A binder for this site on a Fru family PTS system IIA component from Spirochaetaceae faced a mixed chemical problem. Methionines and branched hydrocarbon side chains lay among histidines and charged groups, so greasy surface had to be covered without stranding polar atoms. All structures and binding outcomes described here were computed rather than measured.

Target sequence: MLKETLTVDLVTTDLPGSDKDQIIRALLDLICTTGKVKDPALALEDVLAHETGMSTGMEHGIAIPHAKTDAVDSLVACVGISPKKIDFESLDRKPAQIFIMTLSPRDGTGPHVQFLAEISRLLKDAKMRKQLLKAKSDEELLHLLIS

Starting minibinder, 76 residues: GKEELLELIKELAEEFGEAAAELAEVFYKMVEGGFTRFELRVLGLYAREMDEEKRRFVEEMLEAMEEELEEEEAAQ

The binder's third helix supplied most of the interface, with support from the second. Each design was made from the best one so far, called the baseline, and compared with it.

## Design 1: Positions 45, 49 and 54

The predicted verdict on Leu45Thr, Glu49Tyr and Lys54Tyr was essentially unchanged binding. On helix 3, Thr45 kept target Met54, traded Thr56 for Met58 and hydrogen-bonded to His66 through its backbone. Tyr49 still touched target His50 but lost the hydrogen bond to it and the contact with Lys68. On helix 4, Tyr54 stayed against target Thr109. Gains and losses may have cancelled, and the start remained the baseline.

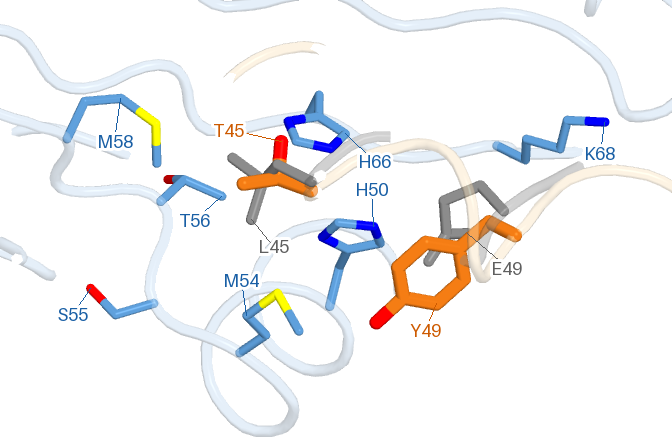
Leu45Thr and Glu49Tyr, with old side chains gray, new ones orange and target residues, including His50, Met54 and His66, blue. These views use one predicted model apiece and draw its polar contacts as dashes; some don't hold up in repeat predictions, and the text doesn't count them.

## Design 2: Positions 38, 41 and 46

Let's talk about Phe38Ile, Arg41Lys and Tyr46Ala, which badly hurt predicted binding. In the baseline, Phe38 nestled among target Met58, Ile62 and Leu123, Arg41 paired with target Glu59, and Tyr46 hydrogen-bonded to target His112 while lying against His66, Val113 and Leu116. The variant could not be placed reliably, plausibly because helix 3 had lost both rings.

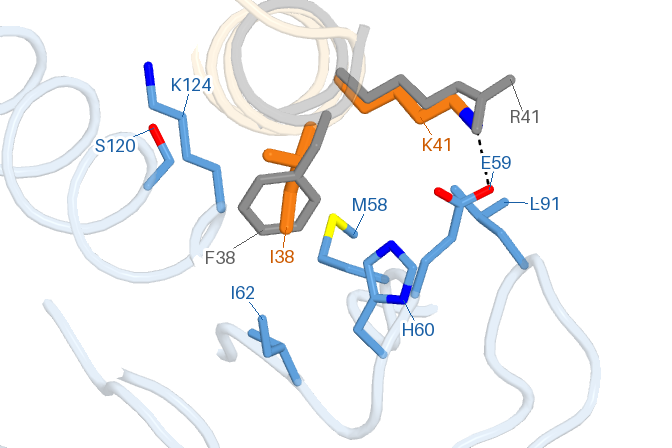
Phe38Ile and Arg41Lys with target Met58, Glu59 and Ile62.

## Design 3: Positions 22, 43 and 54

In the mutant carrying Glu22Gln, Leu43Arg and Lys54Glu, modelled binding was greatly diminished. Leu43 had rested on target Leu116 and Ala117, whereas arginine only grazed Val113 and Ala117. Gln22 on helix 2 kept target Gly110, and Glu54 added a hydrogen bond to target Thr109. A charge facing hydrophobic surface was a likely cost, though it was not tested alone.

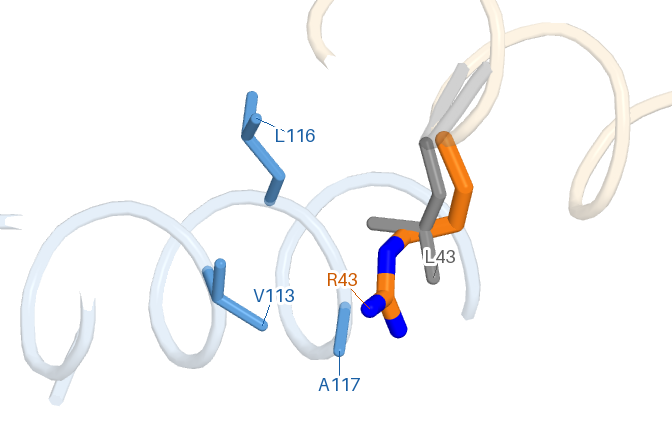
Leu43Arg with target Val113, Leu116 and Ala117.

## Design 4: Positions 38, 43 and 54

The verdict on Phe38Arg, Leu43Val and Lys54Gln was sharply reduced predicted binding. No trustworthy arrangement emerged, leaving the new contacts unknown. Arginine probably suited the largely greasy surroundings of Phe38 poorly, and valine may have been too short to reach target Leu116.

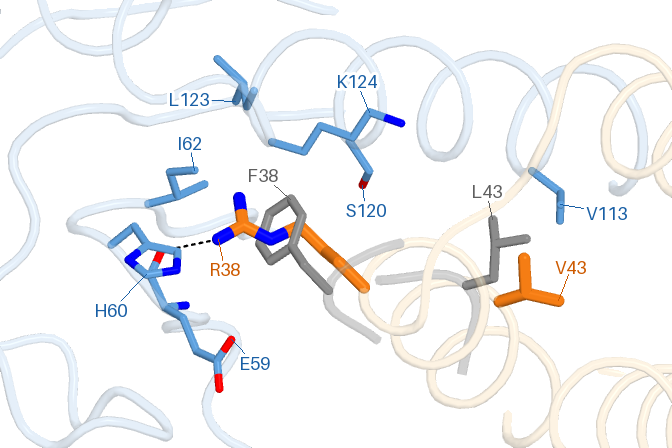
Phe38Arg and Leu43Val with target Ile62, Val113 and Leu123.

## Design 5: Positions 22, 43 and 48

Consider Glu22Phe, Leu43Phe and Arg48Leu, which severely hurt computed binding. Phe22 extended its contact beyond target Gly110 to Thr109 and Val113, and Leu48 kept target Met54. Phe43 exchanged target Leu116 for Val113, while binder Phe38 lost target Glu59. The added bulk may have disturbed the seating of helix 3, but the contacts did not clearly explain so large a drop.

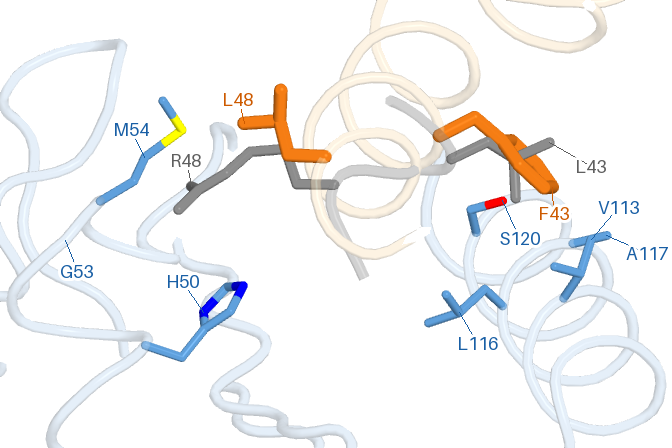
Leu43Phe and Arg48Leu with target Met54, Val113, Leu116 and Ala117.

## Design 6: Positions 39, 42 and 51

With Glu39Gln, Val42Met and Asp51Asn, expected binding was greatly diminished. Gln39 gave up a salt bridge to target Lys124 and hydrogen-bonded to the backbone of Ala117, while binder loop position 51 stayed clear of the target. Met42 touched the same target residues as valine: Ile64, Leu116 and Ser120. Binder Phe38 and Leu43 both lost some packing, suggesting that the longer methionine crowded the interface.

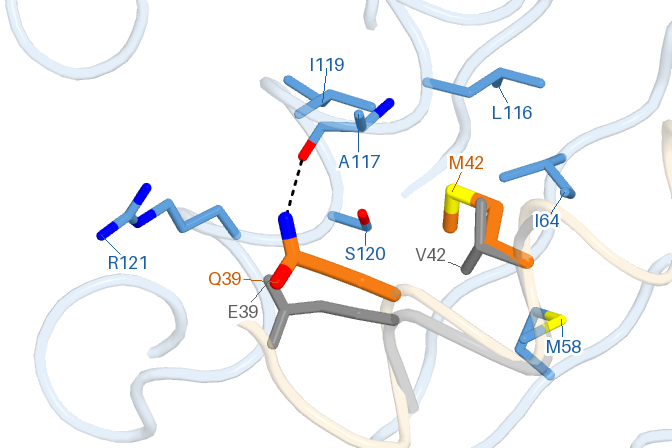
Val42Met and Glu39Gln with target Ile64, Leu116, Ala117 and Ser120.

## Design 7: Positions 22, 39 and 46

The computed verdict on Glu22Gln, Glu39Lys and Tyr46Leu was much weaker binding. The binder's placement was uncertain, so only the old contacts offered clues. Lysine reversed a charge that had faced target Arg121 and Lys124, and leucine lacked tyrosine's ring and a hydroxyl to offer target His112. Either could have been costly.

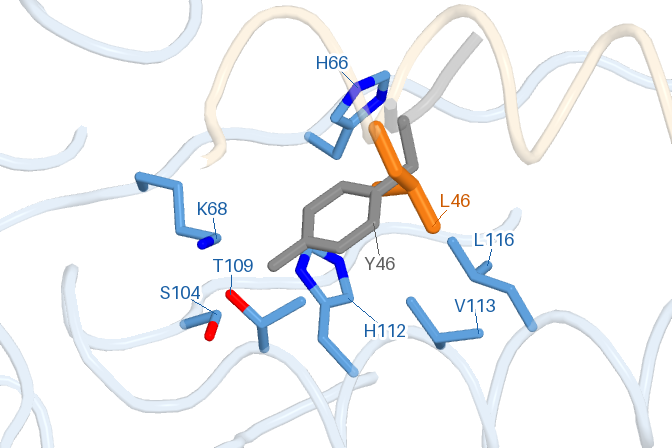
Tyr46Leu with target His66, His112, Val113 and Leu116.

## Design 8: Positions 38, 39 and 49

Let's turn to Phe38Leu, Glu39Asp and Glu49Lys, which did heavy damage to predicted binding. The complex had no dependable geometry. Leucine offered less surface than phenylalanine, aspartate had less reach toward target Lys124, and Lys49 would have brought positive charge near target Lys68. These possible costs could not be separated.

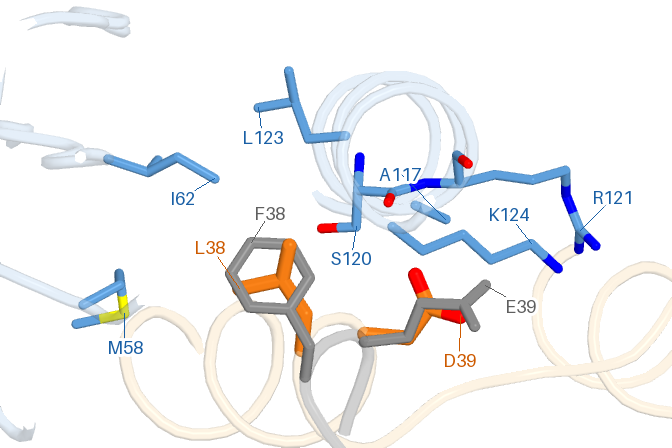
Phe38Leu and Glu39Asp with target Ile62, Arg121 and Lys124.

## Design 9: Positions 29, 39 and 54

In the Lys29Asp, Glu39Gln and Lys54Gln mutant, modelled binding was roughly preserved. Position 29 only brushed target Arg121 before and after. Gln39 again traded the salt bridge with target Lys124 for a hydrogen bond to the Ala117 backbone, and Gln54 gained one to target Thr109. The baseline stayed, but the tolerance of Gln39 here made Val42Met the stronger suspect in design 6.

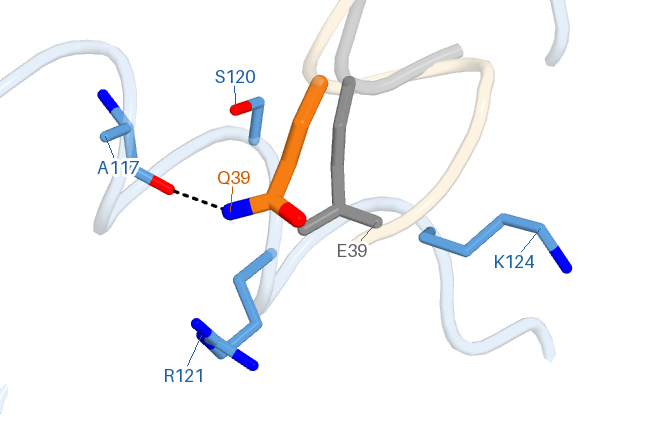
Glu39Gln with target Ala117, Ser120, Arg121 and Lys124.

## Design 10: Positions 36, 43 and 45

The verdict on Thr36Val, Leu43Arg and Leu45Ile was a steep fall in predicted binding. No reliable placement was found. In the baseline, loop residue Thr36 had only skimmed target Lys124, whereas both leucines had been packed against the target. Arg43 had now appeared in two poor designs, consistent with charge being unwelcome near target Leu116.

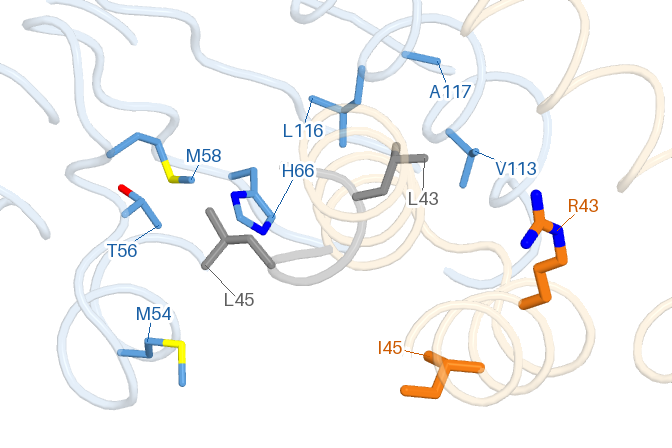
Leu45Ile and Leu43Arg, overlaid on the baseline's pose, with target Met54, His66 and Leu116.

## Design 11: Positions 34, 42 and 45

Take Gly34Tyr, Val42Ile and Leu45Ser, which badly hurt computed binding. Tyr34, in the loop, hydrogen-bonded through its backbone to target Lys124, and Ile42 kept valine's partners while adding target Met58. Ser45 touched only target Met58, abandoning Met54, Thr56 and His66. Serine may have left a gap, or isoleucine may have crowded a snug spot.

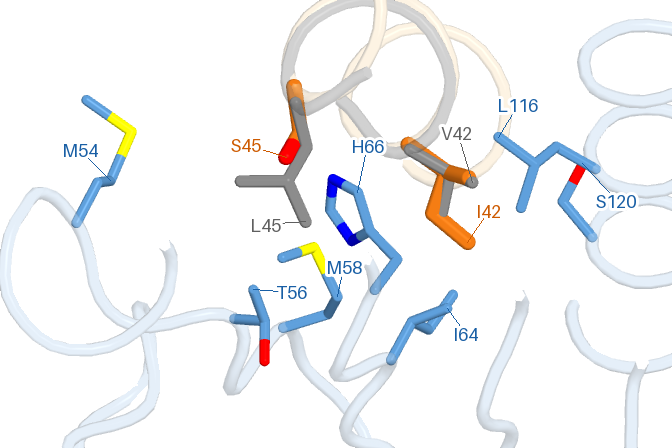
Val42Ile and Leu45Ser with target Met54, Met58, Ile64 and His66.

## Design 12: Positions 11, 33 and 36

With Glu11Arg, Gly33Arg and Thr36Ser, predicted binding was enhanced. Where glycine had made no steady contact, Arg33 on helix 2 lay against target Arg121 despite their like charges. Binder Glu39 gained a salt bridge to that same target arginine, perhaps offsetting the repulsion. Position 11 on helix 1 remained out of contact, and Ser36 still only grazed target Lys124. No swap was isolated, and all three were carried into the new baseline.

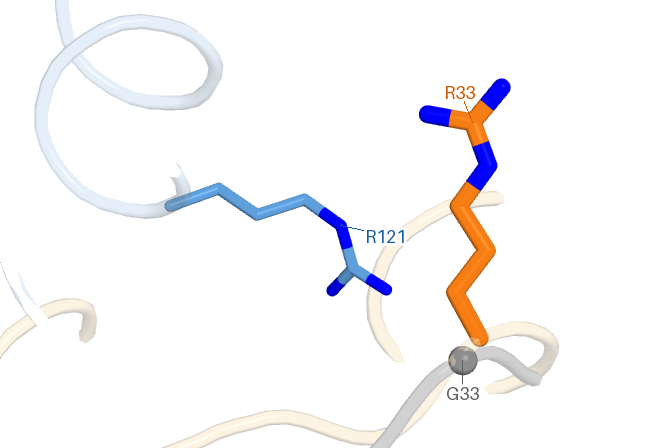
Gly33Arg with target Arg121.

## Design 13: Positions 22, 41 and 42

The modelled verdict on Glu22Asp, Arg41Asn and Val42Gln was greatly reduced binding. Asp22 kept target Gly110, but Asn41 lost the salt bridge to target Glu59. Gln42 touched target Met58 and Ser120 while leaving Ile64 and Leu116. A longer, polar amide probably made a poor substitute for valine at this hydrophobic centre.

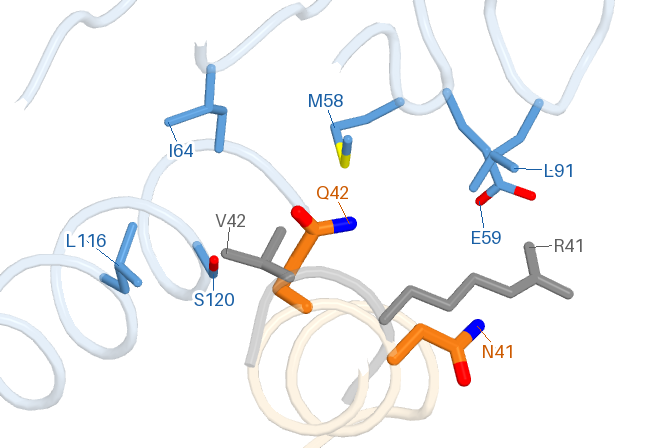
Val42Gln and Arg41Asn with target Glu59, Ile64 and Leu116.

## Design 14: Positions 26, 45 and 54

Let's talk about Val26Ile, Leu45Asn and Lys54Gln, which helped predicted binding. Leu45 had offered only packing. Asn45 hydrogen-bonded to target His50, His66 and the Ser55 backbone while touching Met54 and Met58, so its amide seemed well matched to this partly polar patch. On helix 2, Ile26 added target Gly110 to Val113 and Gln114. Gln54 hydrogen-bonded to target Thr109, as it had without net gain in design 9. The credit could not be divided, and all three swaps joined the baseline.

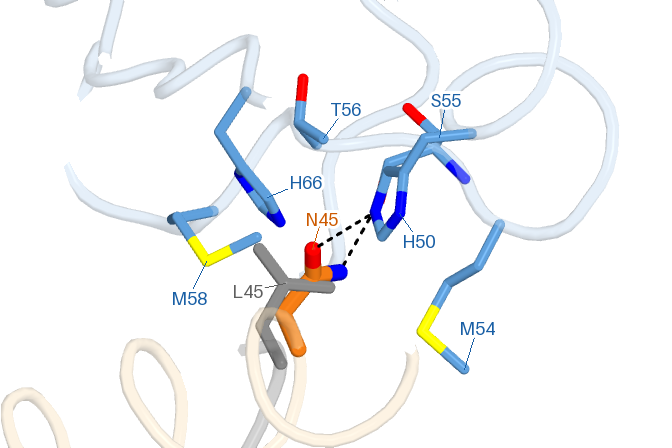
Leu45Asn with target His50, Met54, Ser55 and His66.

## Design 15: Positions 23, 41 and 46

In the Leu23Phe, Arg41Gly and Tyr46Trp mutant, expected binding was severely diminished. Phe23 kept target Val113. Arg41, which in this baseline rested on target Leu91, gave way to a glycine that scarcely reached the target and may have destabilized helix 3. Trp46 retained the hydrogen bond to target His112 and made a backbone one to Lys68, but lost packing against His66 and Lys68. The binder also lost contacts with target Thr109, suggesting that the larger ring fitted awkwardly.

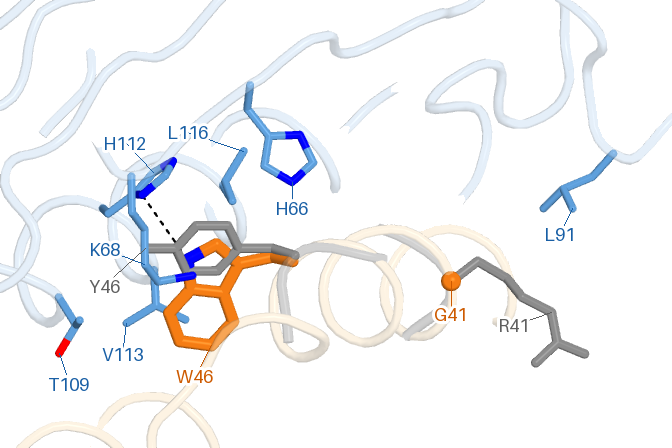
Tyr46Trp and Arg41Gly with target His66, Lys68, Leu91 and His112.

## Design 16: Positions 3, 29 and 41

The verdict on Glu3Arg, Lys29Asp and Arg41Ser was little change in computed binding, and the baseline stood. Positions 3 and 29 had no steady partners before or after. Ser41 replaced packing on target Leu91 with a hydrogen bond to Glu59, suggesting that arginine was dispensable here.

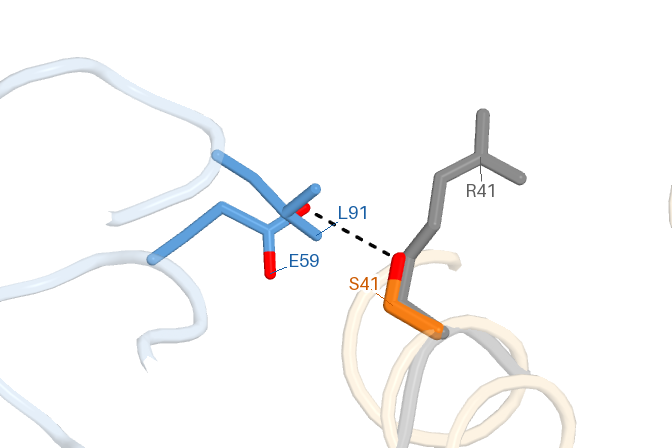
Arg41Ser with target Glu59 and Leu91.

## Design 17: Positions 41, 49 and 69

Consider Arg41Ser, Glu49Ser and Leu69Ile, which left predicted binding about the same and were not kept. Ser41 again bonded to target Glu59, and position 69 on helix 4 remained off the interface. Ser49 still touched target Lys68 but lost the hydrogen bonds to its backbone and to His50. Binder Asn45 also lost its bonds to target His50 and His66, a caution against crediting design 14's gain to those bonds alone.

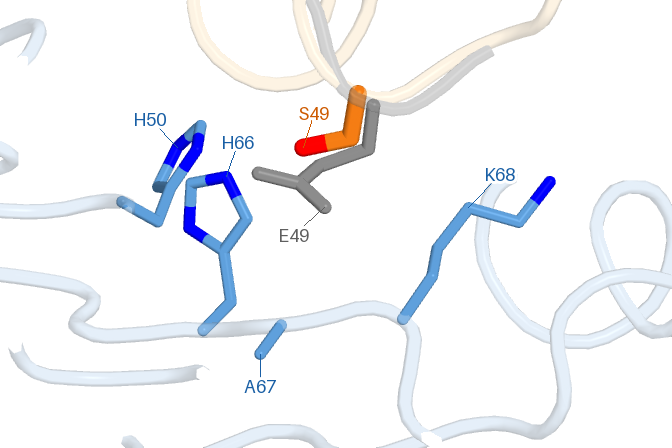
Glu49Ser with target His50, His66 and Lys68.

## What the predictions favored

Design 14 was the best overall, with better predicted binding than the start and a confidently modelled interface. It carried Glu11Arg, Val26Ile, Gly33Arg, Thr36Ser, Leu45Asn and Lys54Gln.

Final sequence: GKEELLELIKRLAEEFGEAAAELAEIFYKMVERGFSRFELRVLGNYAREMDEEQRRFVEEMLEAMEEELEEEEAAQ

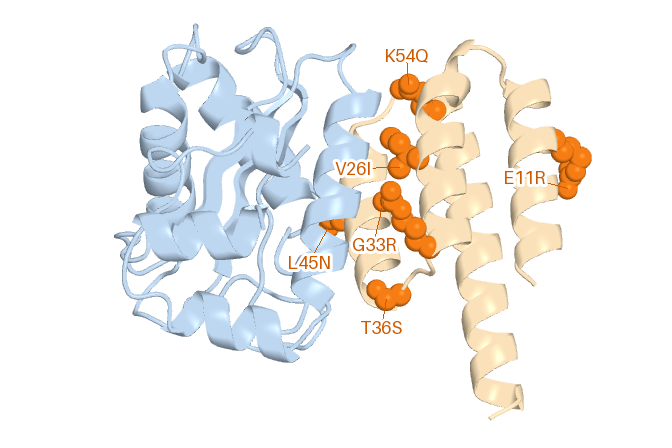
The whole final complex, with the target pale blue, the binder pale orange and side chains that differ from the start as orange spheres.

The predictions favored keeping the core of helix 3: aromatic Phe38 against target Ile62 and Leu123, compact Val42 against target Ile64, aliphatic Leu43 against target Leu116, and Tyr46 for both packing and a hydrogen bond to target His112. Every design that altered any of these fared far worse, although always alongside other swaps.

Around that core, they favored a small amide at binder position 45 near the target's histidines, isoleucine at 26, glutamine at 54, and Arg33 with an acidic residue at 39 near target Arg121. Positions 41 and 49 tolerated serine, and 39 tolerated glutamine. The changes to avoid appeared to be resizing the aromatic anchors, adding bulk or polarity at 42, placing charge or a ring at 43, and putting a positive charge at 39.